# Side chains at a nanobody interface: binding a GIY-YIG domain protein

The starting design is a 125-residue nanobody (VHH) that meets its target, a GIY-YIG domain-containing protein, mainly through its third binding loop, CDR3.

Target sequence: MPTKRPGRYWAYLLQCADGTYYAGSTNDVAGRIRLHNAGRGAKYVRGRAPASLVYMKRYHSCSTAMAAEWRLKRLTRREKMRLALAYKRVKHGAPLHY

Starting nanobody: DVQLVESGGGLVQPGGSLRLSCAASGRTSSNNPMGWFRQAPGKAREFVVAIMGDKILNDAVSLEGRFTISRDNAKNTVYLQINSLRPEDTAVYYCASGLPGLFPITSDESDYVYWGQGTLVTVSS

Folding the sequences together gives this model.
Amino acid sequence: MPTKRPGRYWAYLLQCADGTYYAGSTNDVAGRIRLHNAGRGAKYVRGRAPASLVYMKRYHSCSTAMAAEWRLKRLTRREKMRLALAYKRVKHGAPLHY
Amino acid sequence: DVQLVESGGGLVQPGGSLRLSCAASGRTSSNNPMGWFRQAPGKAREFVVAIMGDKILNDAVSLEGRFTISRDNAKNTVYLQINSLRPEDTAVYYCASGLPGLFPITSDESDYVYWGQGTLVTVSS
């Protein structure tokens, strides 16, 4: 069973049911996505569920993960799509389903 | 969108040298990270080297002086010089490009969003 290391944070991108993207950061990706899809997360995602994880990247600090989230939010929709496609090809796994 | 075309692959003898080229078309600049990856038969694709602006990121084990990246911004072309070639360098070499300003220069394949079709380098004794 993997032990979660102190200072593990992620920036992530979700694709919502309407095809739009949501960017966030968290120390618990699986839990955060479950909250989003249960209607207990961000308002943006609540009206657009279900959302699936299409990109994530780990950071050692909250501040670096939040900076990465900010950069993800500034991407165009086309750039977010390209990033999601590149991630899918490399990881080969289905988006995490929570 | 960006298109990448690699060239310069071929058959070489061990100890030889080869220069690969990656011509980029579309909107690119020195702020786009450009990287070289390679995939040997039956193996996962692996990072070789990347350049973004004046920064270079190397894989220290595989790049002990044998792999050098350079960029000609006027030609929108990135080069990979491979010296002292060994049979284990046999692979398809891919050029890849990331989004400008997205992240620090990286070896993470998932951050490279445009890919060429690759050029084969064969080193045979």
């Amino acid at each position: 069973m993997p032990t979660k290391r102190p200072g593990r944070y992620w920036a992530y991108l979700l694709q919502c049911a309407d095809g739009t993207y949501y960017a966030g950061s968290t120390n618990d990706v699986a839990g955060r996505i479950r909250l989003h899809n249960a209607g207990r997360g961000a308002k943006y995602v609540r009206g657009r569920a279900p959302a699936s994880l299409v990109y994530m990247k780990r950071y050692h600090s909250c501040s670096t993960a939040m900076a990465a989230e900010w950069r993800l939010k500034r991407l165009t929709r086309r750039e977010k799509m390209r990033l999601a496609l590149a991630y899918k090809r490399v990881k080969h796994g289905a988006p995490l389903h929570y | 969108d960006v298109q990448l075309v690699e060239s310069g692959g071929g058959l070489v003898q061990p100890g030889g040298s080869l220069r690969l080229s990656c011509a980029a078309s579309g909107r690119t600049s020195s702020n786009n990270p450009m990287g070289w990856f390679r995939q040997a038969p039956g193996k996962a694709r692996e990072f070789v080297v990347a350049i973004m602006g004046d920064k270079i990121l190397n894989d220290a084990v595989s790049l002990e002086g044998r792999f050098t990246i350079s960029r000609d911004n006027a030609k929108n072309t990135v080069y990979l010089q491979i010296n002292s070639l060994r049979p284990e360098d046999t692979a398809v070499y891919y050029c890849a490009s990331g989004l400008p300003g997205l992240f620090p220069i990286t070896s993470d394949e998932s951050d490279y969003v445009y890919w060429g079709q690759g050029t084969l380098v064969t080193v045979s004794s």

All structures and binding effects here are computed, and none has been measured. Numbering runs sequentially along each chain and follows no antibody scheme.

In CDR3, Leu99 and Leu102 cover a patch formed by the target's Arg71, Leu75, Glu79 and Leu83. Phe103 rests on target Tyr55, while Asp111 hydrogen-bonds to that tyrosine and forms a salt bridge with target Lys57 on the same strand. Glu109, Ser110, Val113 and Tyr114 lie along the target's helical Arg82, Leu83, Tyr87 and Val90. From the framework, Asp1 pairs with target Arg78 and Arg82.

Each variant is compared with the parent, meaning the best design so far.

## 1. Leu102Glu + Ser110Leu

The Leu102Glu + Ser110Leu variant's engagement with the target likely fades in the prediction. No reliable pose emerges, so we must reason from the parent. There, Leu102 touches target Arg71, Leu75 and Leu83, a largely greasy setting for a carboxylate. Leucine may also crowd the place where Ser110 meets target Tyr87 and Val90. Either could be responsible.

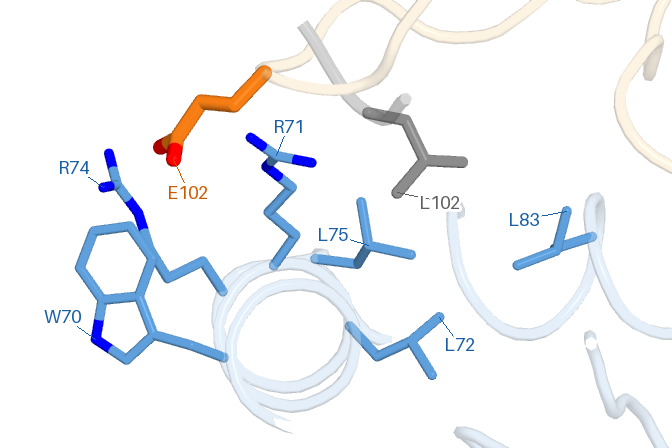
Leu102Glu, superimposed on the parent's pose near target Arg71, Leu75 and Leu83, with the old side chain gray, the new one orange and target residues blue. These views use one predicted model apiece and draw its polar contacts as dashes; the description keeps to bonds found in a majority of the models.

## 2. Gly101Thr + Phe103Lys + Asp108Trp

Predicted affinity after Gly101Thr + Phe103Lys + Asp108Trp is sharply reduced, and the binder's placement becomes uncertain. Lysine replaces the ring on target Tyr55 and brings positive charge to an already basic surface. Gly101 and Asp108 only graze target Arg71 and Lys57, respectively, but their bulkier replacements may also be costly.

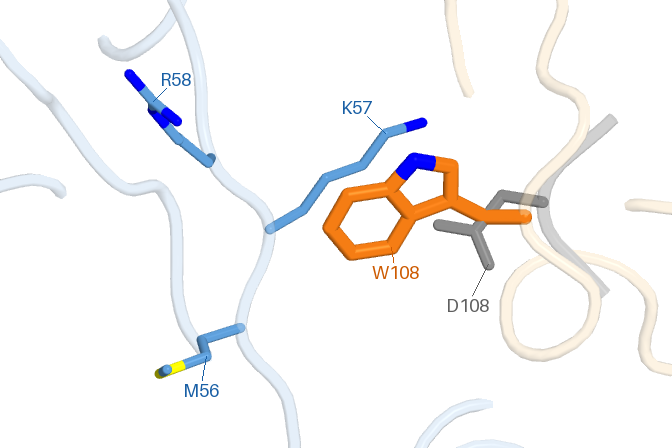
Asp108Trp beside target Met56, Lys57 and Arg58.

## 3. Phe103Pro

The Phe103Pro variant's modelled grip is about as tight as before. Proline gives up the packing on target Tyr55 and just brushes target Lys57 and Tyr59, while Leu102 trades target Leu83 for Ala68. The aromatic ring thus appears dispensable, perhaps because proline compensates by restraining the loop. The parent is retained.

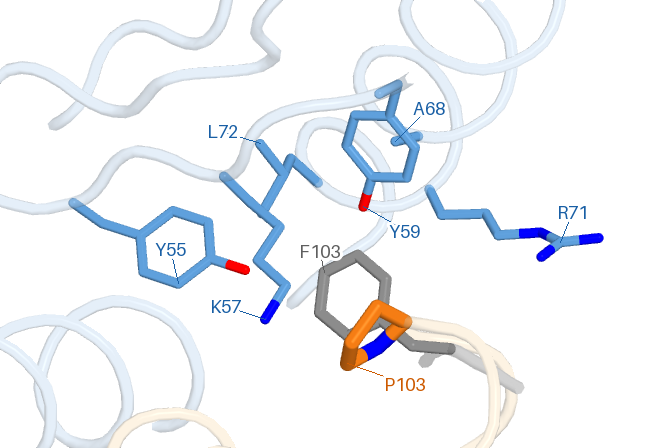
Phe103Pro among target Tyr55, Lys57, Tyr59 and Ala68.

## 4. Phe103Gly + Asp111Leu + Tyr112Phe

With Phe103Gly + Asp111Leu + Tyr112Phe, predicted engagement weakens, and no pose can be trusted. Leucine cannot reproduce Asp111's hydrogen bond and salt bridge to target Tyr55 and Lys57. Glycine removes the ring at 103 and, unlike proline, loosens the backbone. Tyr112, which scarcely reaches target Ala86, loses its hydroxyl. These effects cannot be separated.

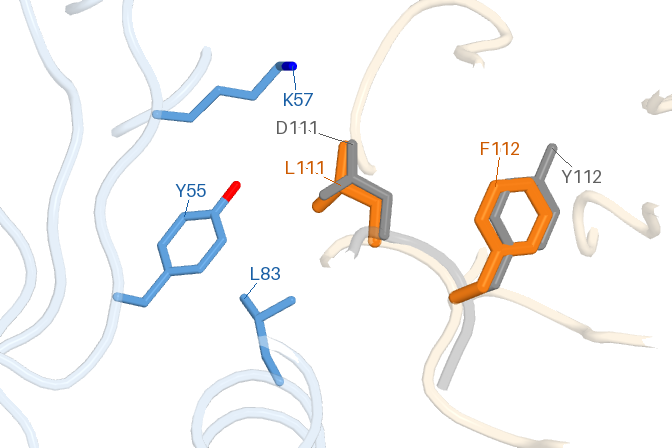
Asp111Leu + Tyr112Phe near target Tyr55, Lys57 and Leu83.

## 5. Glu109Leu

Computed affinity after Glu109Leu is essentially unchanged. Glutamate packs against target Val90, whereas leucine only skims it. A hydrophobic side chain beside a hydrophobic residue is no automatic gain, and the charge at 109 seems to matter little. The parent stays.

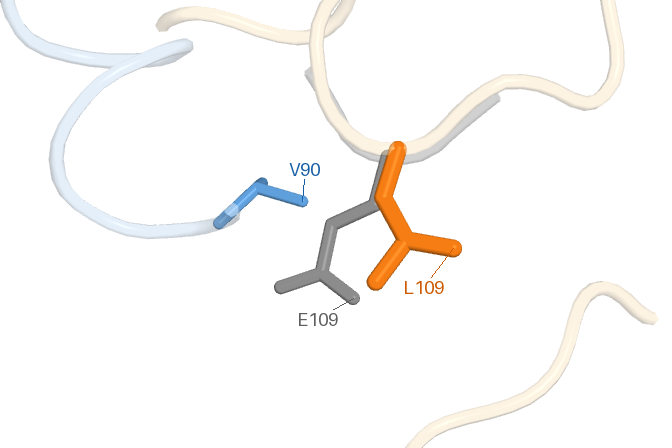
Glu109Leu next to target Val90.

## 6. Leu99His + Tyr114Phe

The Leu99His + Tyr114Phe variant's predicted grip is far looser, with no dependable pose. In the parent, Leu99 packs against target Leu75 and Glu79, a fit that a flat, polar imidazole may not match. Phenylalanine keeps the ring that Tyr114 lays on target Arg82 and looks the milder substitution, although this pair cannot establish that.

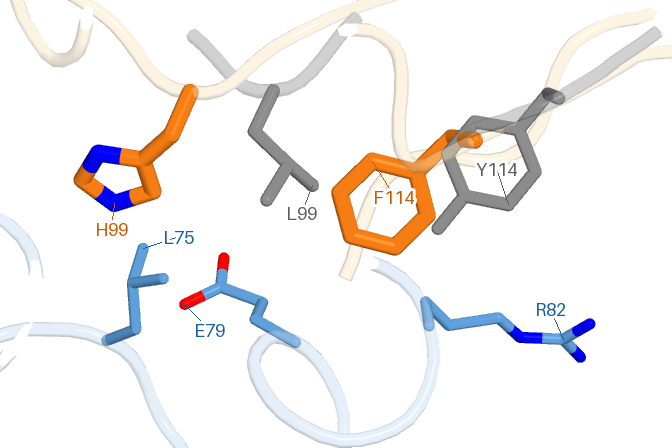
Leu99His + Tyr114Phe with target Leu75, Glu79 and Arg82.

## 7. Leu99Lys + Glu109Leu

For Leu99Lys + Glu109Leu, engagement is expected to fade steeply, and the complex is poorly defined. Glu109Leu is neutral alone, so suspicion falls on the lysine. Although target Glu79 offers an opposite charge, covering target Leu75 with a nonpolar group appears to matter more.

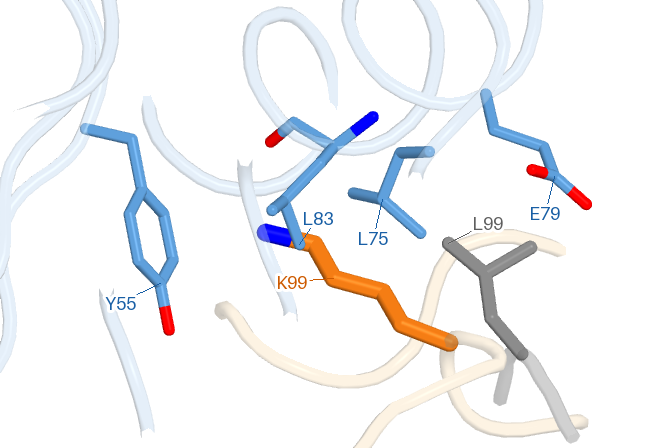
Leu99Lys, superimposed on the parent's pose near target Leu75, Glu79 and Leu83.

## 8. Leu99Thr

Predicted affinity after Leu99Thr is greatly reduced, again without a reliable pose. This single substitution isolates position 99. Threonine is shorter and more polar than leucine and probably cannot span target Leu75 and Glu79. Together with histidine and lysine, it suggests a need for both reach and hydrophobicity.

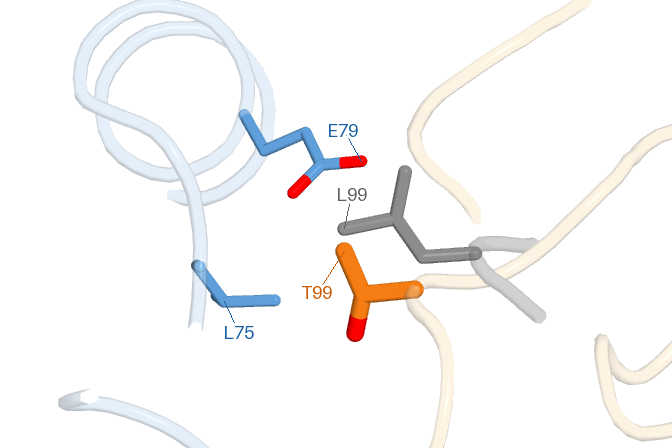
Leu99Thr facing target Leu75 and Glu79.

## 9. Phe103Ile + Asp108Gly + Tyr112Asn

The Phe103Ile + Asp108Gly + Tyr112Asn variant's computed grip is much looser, and its position is unresolved. Isoleucine replaces the ring on target Tyr55 with a branched side chain. Asp108 and Tyr112 hardly meet the target, but they may support the shape of CDR3. The contacts do not identify a cause.

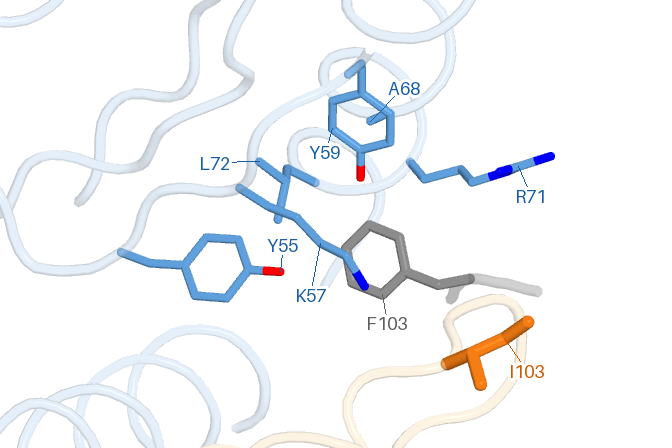
Phe103Ile, superimposed on the parent's pose near target Tyr55, Tyr59 and Ala68.

## 10. Gly101Gln + Phe103Pro + Pro104Asp

With Gly101Gln + Phe103Pro + Pro104Asp, predicted engagement intensifies, and this variant becomes the parent. Where glycine only grazed target Arg71, Gln101 packs against Arg71, Leu72 and Leu83. Position 103 leaves target Tyr55 for Tyr59, Thr64 and Ala68, and Leu102 exchanges target Leu83 for Lys57. Asp104 has no stable contact, replacing a proline that barely reached target Arg71.

Phe103Pro is neutral alone, so the gain presumably needs at least one of the other substitutions. Glutamine's added surface is a plausible contributor.

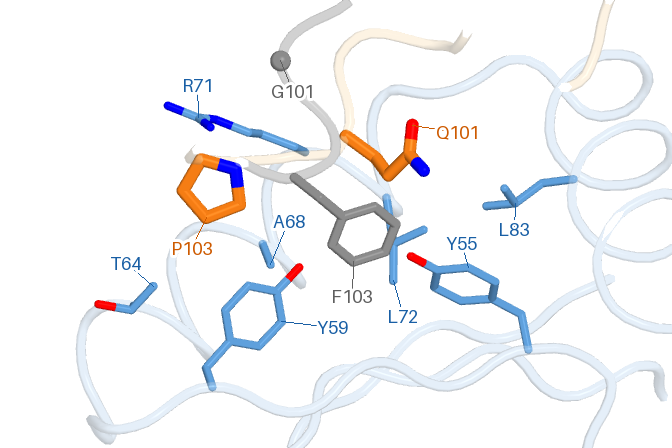
Phe103Pro + Gly101Gln, with the two designs superimposed, near target Tyr59, Ala68, Arg71, Leu72 and Leu83.

## 11. Thr28Ile

Modelled affinity after Thr28Ile is reduced. This CDR1 position makes no lasting target contact with either side chain, yet CDR3 responds. Gln101 loses target Leu72 and Leu83, and Leu102 loses target Lys57, while Leu99 gains target Leu83. The effect seems indirect, and the contacts do not show how it travels.

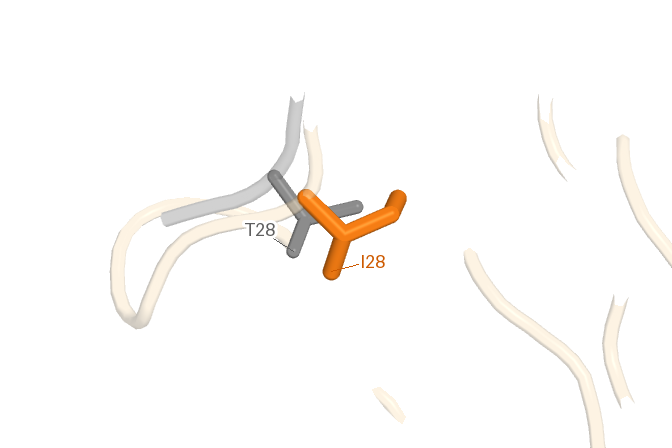
Thr28Ile, with no target residue close enough to be drawn.

## 12. Asn32Thr + Asp111Tyr

The Asn32Thr + Asp111Tyr variant's predicted grip is tighter, and both substitutions are carried forward. Tyr111 gives up aspartate's salt bridge and its hydrogen bond to target Tyr55. Instead it packs against target Tyr55, Lys57 and Tyr87 and hydrogen-bonds to the backbone of target Met56. A large ring with a polar tip seems well suited to this site between strand and helix.

Meanwhile, Gln101 leaves target Leu72 and Leu83 to Leu102 and hydrogen-bonds to target Glu79, and Leu102 releases target Lys57. Position 32, in CDR1, has no steady contact before or after, but an indirect contribution remains possible.

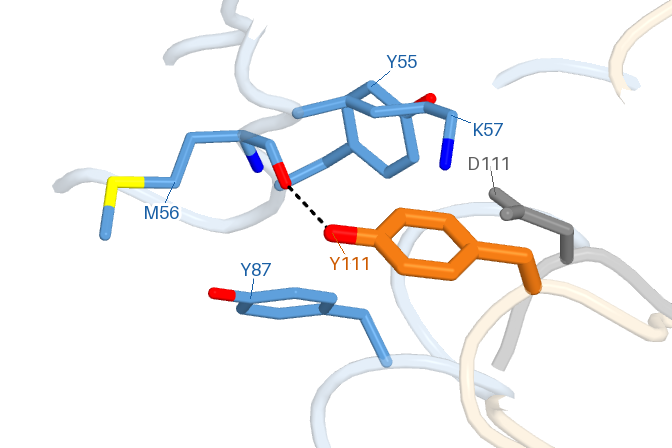
Asp111Tyr among target Tyr55, Met56, Lys57 and Tyr87.

## 13. Gln101Val + Tyr114Asp

The Gln101Val + Tyr114Asp variant's engagement likely fades greatly in the model. Valine keeps glutamine's packing on target Leu75 but cannot hydrogen-bond to target Glu79. Asp114 replaces ring packing on target Arg82 with a salt bridge, and Asp1 gains packing on that arginine. The new charge pair apparently fails to repay the losses, perhaps because water competes well for exposed charges.

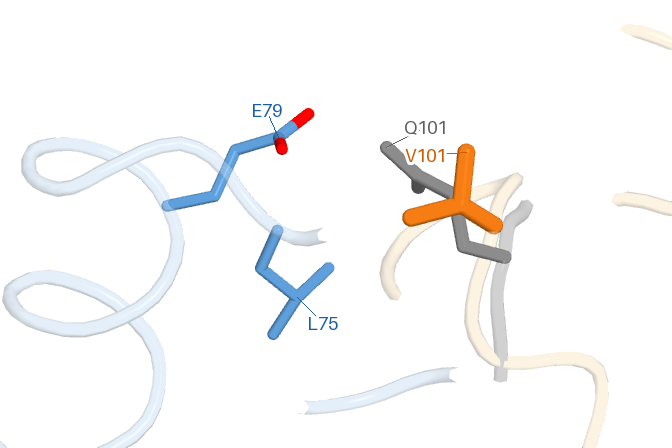
Gln101Val beside target Leu75 and Glu79.

## 14. Tyr111Arg + Tyr112His + Val113Arg

Predicted affinity after Tyr111Arg + Tyr112His + Val113Arg is severely reduced, and no credible pose remains. One arginine replaces the ring beside target Lys57, and the other replaces a valine nestled against target Arg82, Leu83 and Ala86. Charge repulsion and crowding are both plausible. The part played by His112, at a position with little contact, is unknown.

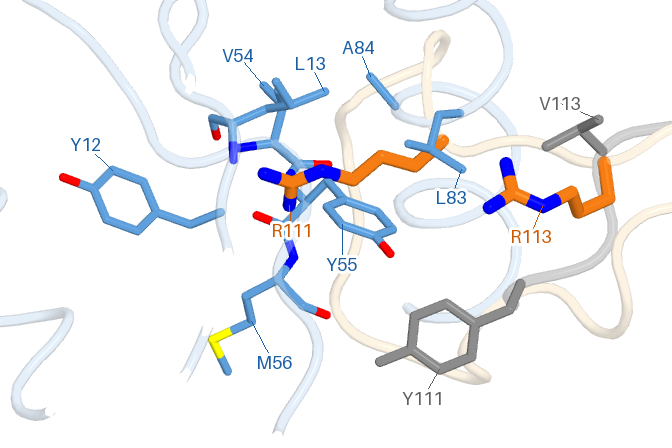
Tyr111Arg + Val113Arg, superimposed on the parent's pose near target Tyr55, Met56 and Leu83.

## 15. Ser110Ala

The Ser110Ala variant's computed grip is tighter, making it the new parent. Alanine keeps serine's packing on target Tyr87 and Val90 and adds target Lys91. Since only a hydroxyl is removed, the likely explanation is that a small nonpolar group sits more comfortably against this helix. The earlier variant with leucine here fared worse, although it also carried Leu102Glu.

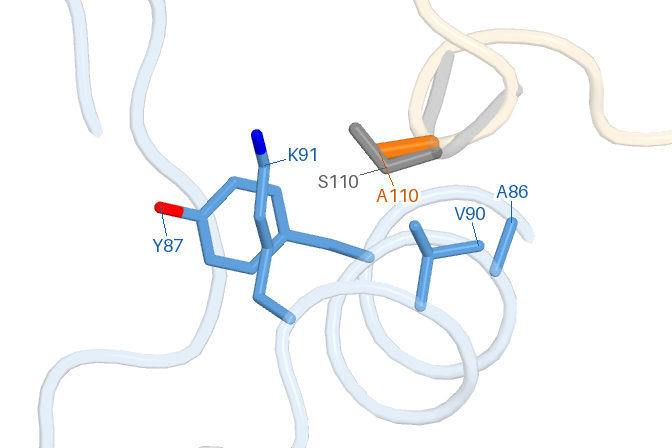
Ser110Ala against target Ala86, Tyr87, Val90 and Lys91.

## 16. Leu102Val + Asp108Gln + Glu109Ser

With Leu102Val + Asp108Gln + Glu109Ser, predicted engagement falls markedly, and the binder shifts. The shorter Val102 keeps target Leu83 but loses Arg71 and Leu72. Gln108 packs on target Val90 in place of aspartate's salt bridge to target Lys91, while Ser109 lets go of Val90.

Losses spread to Asp1's salt bridge with target Arg82, Leu99's packing on target Leu83 and Gln101's hydrogen bond to target Glu79. New contacts, from Gln101 to target Arg71 and Asp104 to target Lys57, apparently do not compensate.

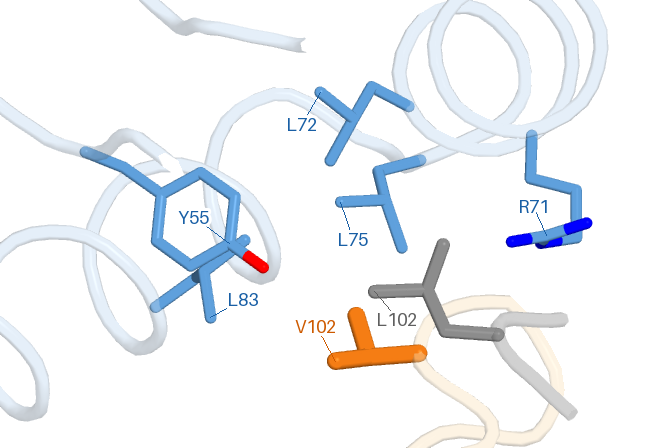
Leu102Val among target Arg71, Leu72, Leu75 and Leu83.

## 17. Leu99Thr + Leu102Asn + Thr106Ser

Expected affinity after Leu99Thr + Leu102Asn + Thr106Ser is much reduced. Thr99 barely reaches target Leu75, and Asn102 only skims target Arg71, Leu72 and Leu83, where leucine packed. Position 106 grazes target Lys57 either way. Asp104 gains a salt bridge to target Arg71, while Ala110 loses target Lys91. Leu99Thr is damaging alone in the starting design, so it could explain much of this.

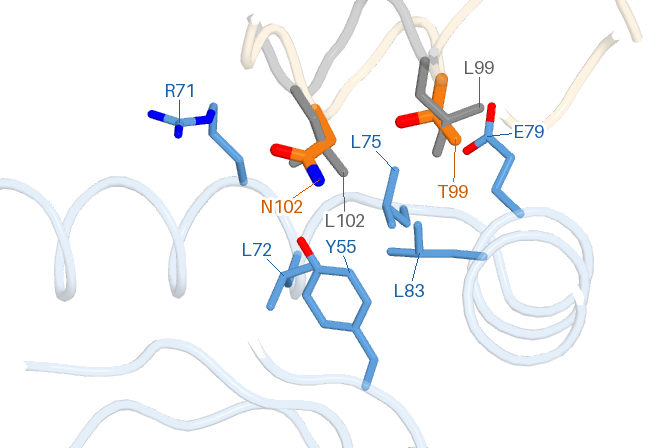
Leu102Asn + Leu99Thr near target Arg71, Leu72, Leu75, Glu79 and Leu83.

## 18. Gln101Gly + Tyr111Asp

The Gln101Gly + Tyr111Asp variant's predicted grip is looser. Both positions return to their starting residues. Gly101 loses target Leu75 and Glu79, and Asp111 recovers its polar bonds to target Tyr55 and Lys57 but forfeits Met56 and Tyr87. The backbone at Leu99 and Pro100 now hydrogen-bonds to target Arg71, yet both binder leucines lose target Leu83. This supports the value of Gln101 and Tyr111 together, without dividing the credit.

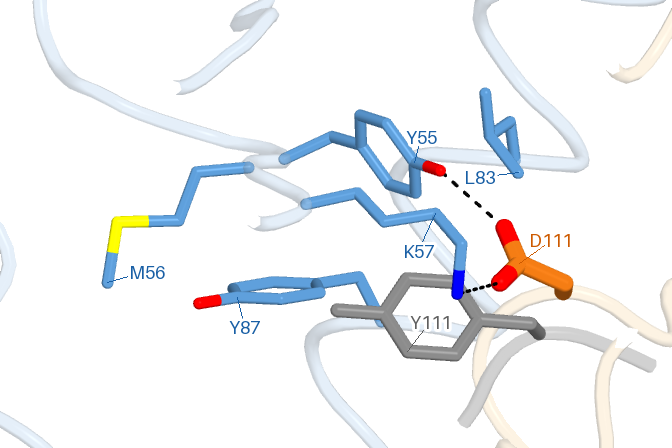
Tyr111Asp near target Tyr55, Met56, Lys57 and Tyr87.

## 19. Glu109Asp + Tyr111Arg + Tyr114Thr

For Glu109Asp + Tyr111Arg + Tyr114Thr, modelled engagement drops steeply. Asp109 still packs on target Val90. Arg111 retains target Tyr55 and Lys57 but loses Met56 and Tyr87, and its positive charge lies close to that lysine, probably at a cost. Thr114 exchanges ring packing on target Arg82 for a hydrogen bond. Elsewhere, Asp104 loses target Lys57 and Tyr59, and Leu99 loses target Leu83.

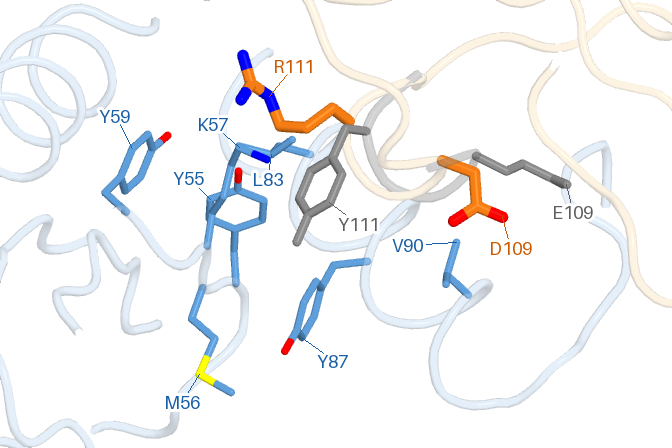
Tyr111Arg + Glu109Asp near target Tyr55, Lys57, Tyr87 and Val90.

## The final design and what the target favors

The best design is variant 15, which carries Asn32Thr + Gly101Gln + Phe103Pro + Pro104Asp + Ser110Ala + Asp111Tyr. It is predicted to bind far better than the starting design, with a confidently modelled interface.

Final nanobody: DVQLVESGGGLVQPGGSLRLSCAASGRTSSNTPMGWFRQAPGKAREFVVAIMGDKILNDAVSLEGRFTISRDNAKNTVYLQINSLRPEDTAVYYCASGLPQLPDITSDEAYYVYWGQGTLVTVSS

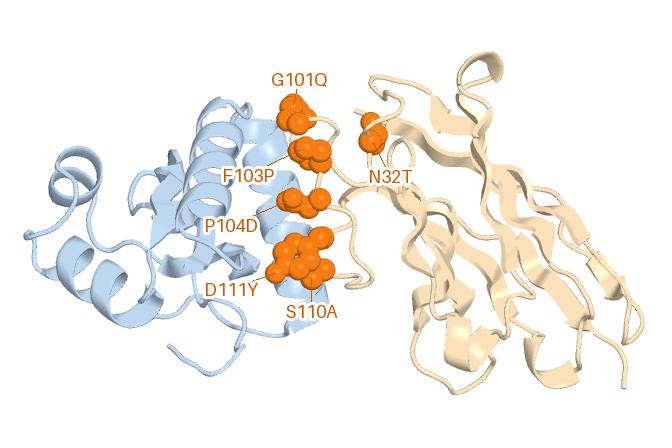
The whole final complex, with the target pale blue, the binder pale orange and side chains that differ from the start as orange spheres.

The predictions favor a nonpolar core, with the binder's Leu99 and Leu102 covering target Arg71, Leu72, Leu75 and Leu83. The evidence is firmest at 99, where a single substitution isolates the effect. They also favor alanine at 110 against the helix bearing target Tyr87, Val90 and Lys91. Support from combined substitutions points to glutamine at 101, which reaches target Glu79, and tyrosine at 111, which offers both packing and a backbone hydrogen bond. Val113 and the ring of Tyr114 appear worth keeping against target Arg82.

Around this core, the favored design meets basic residues with acids: Asp1 pairs with target Arg78 and Arg82, and Asp108 with target Lys91, while Asp104 lies against target Lys57 and Tyr59. Conversely, the binder's Arg27 pairs with target Glu79. Position 103 tolerates proline, and 109 tolerates leucine.

The predictions argue against shorter or polar replacements for the two leucines, positive charge near target Lys57 or Arg82, and giving up broad packing for an isolated salt bridge or hydrogen bond.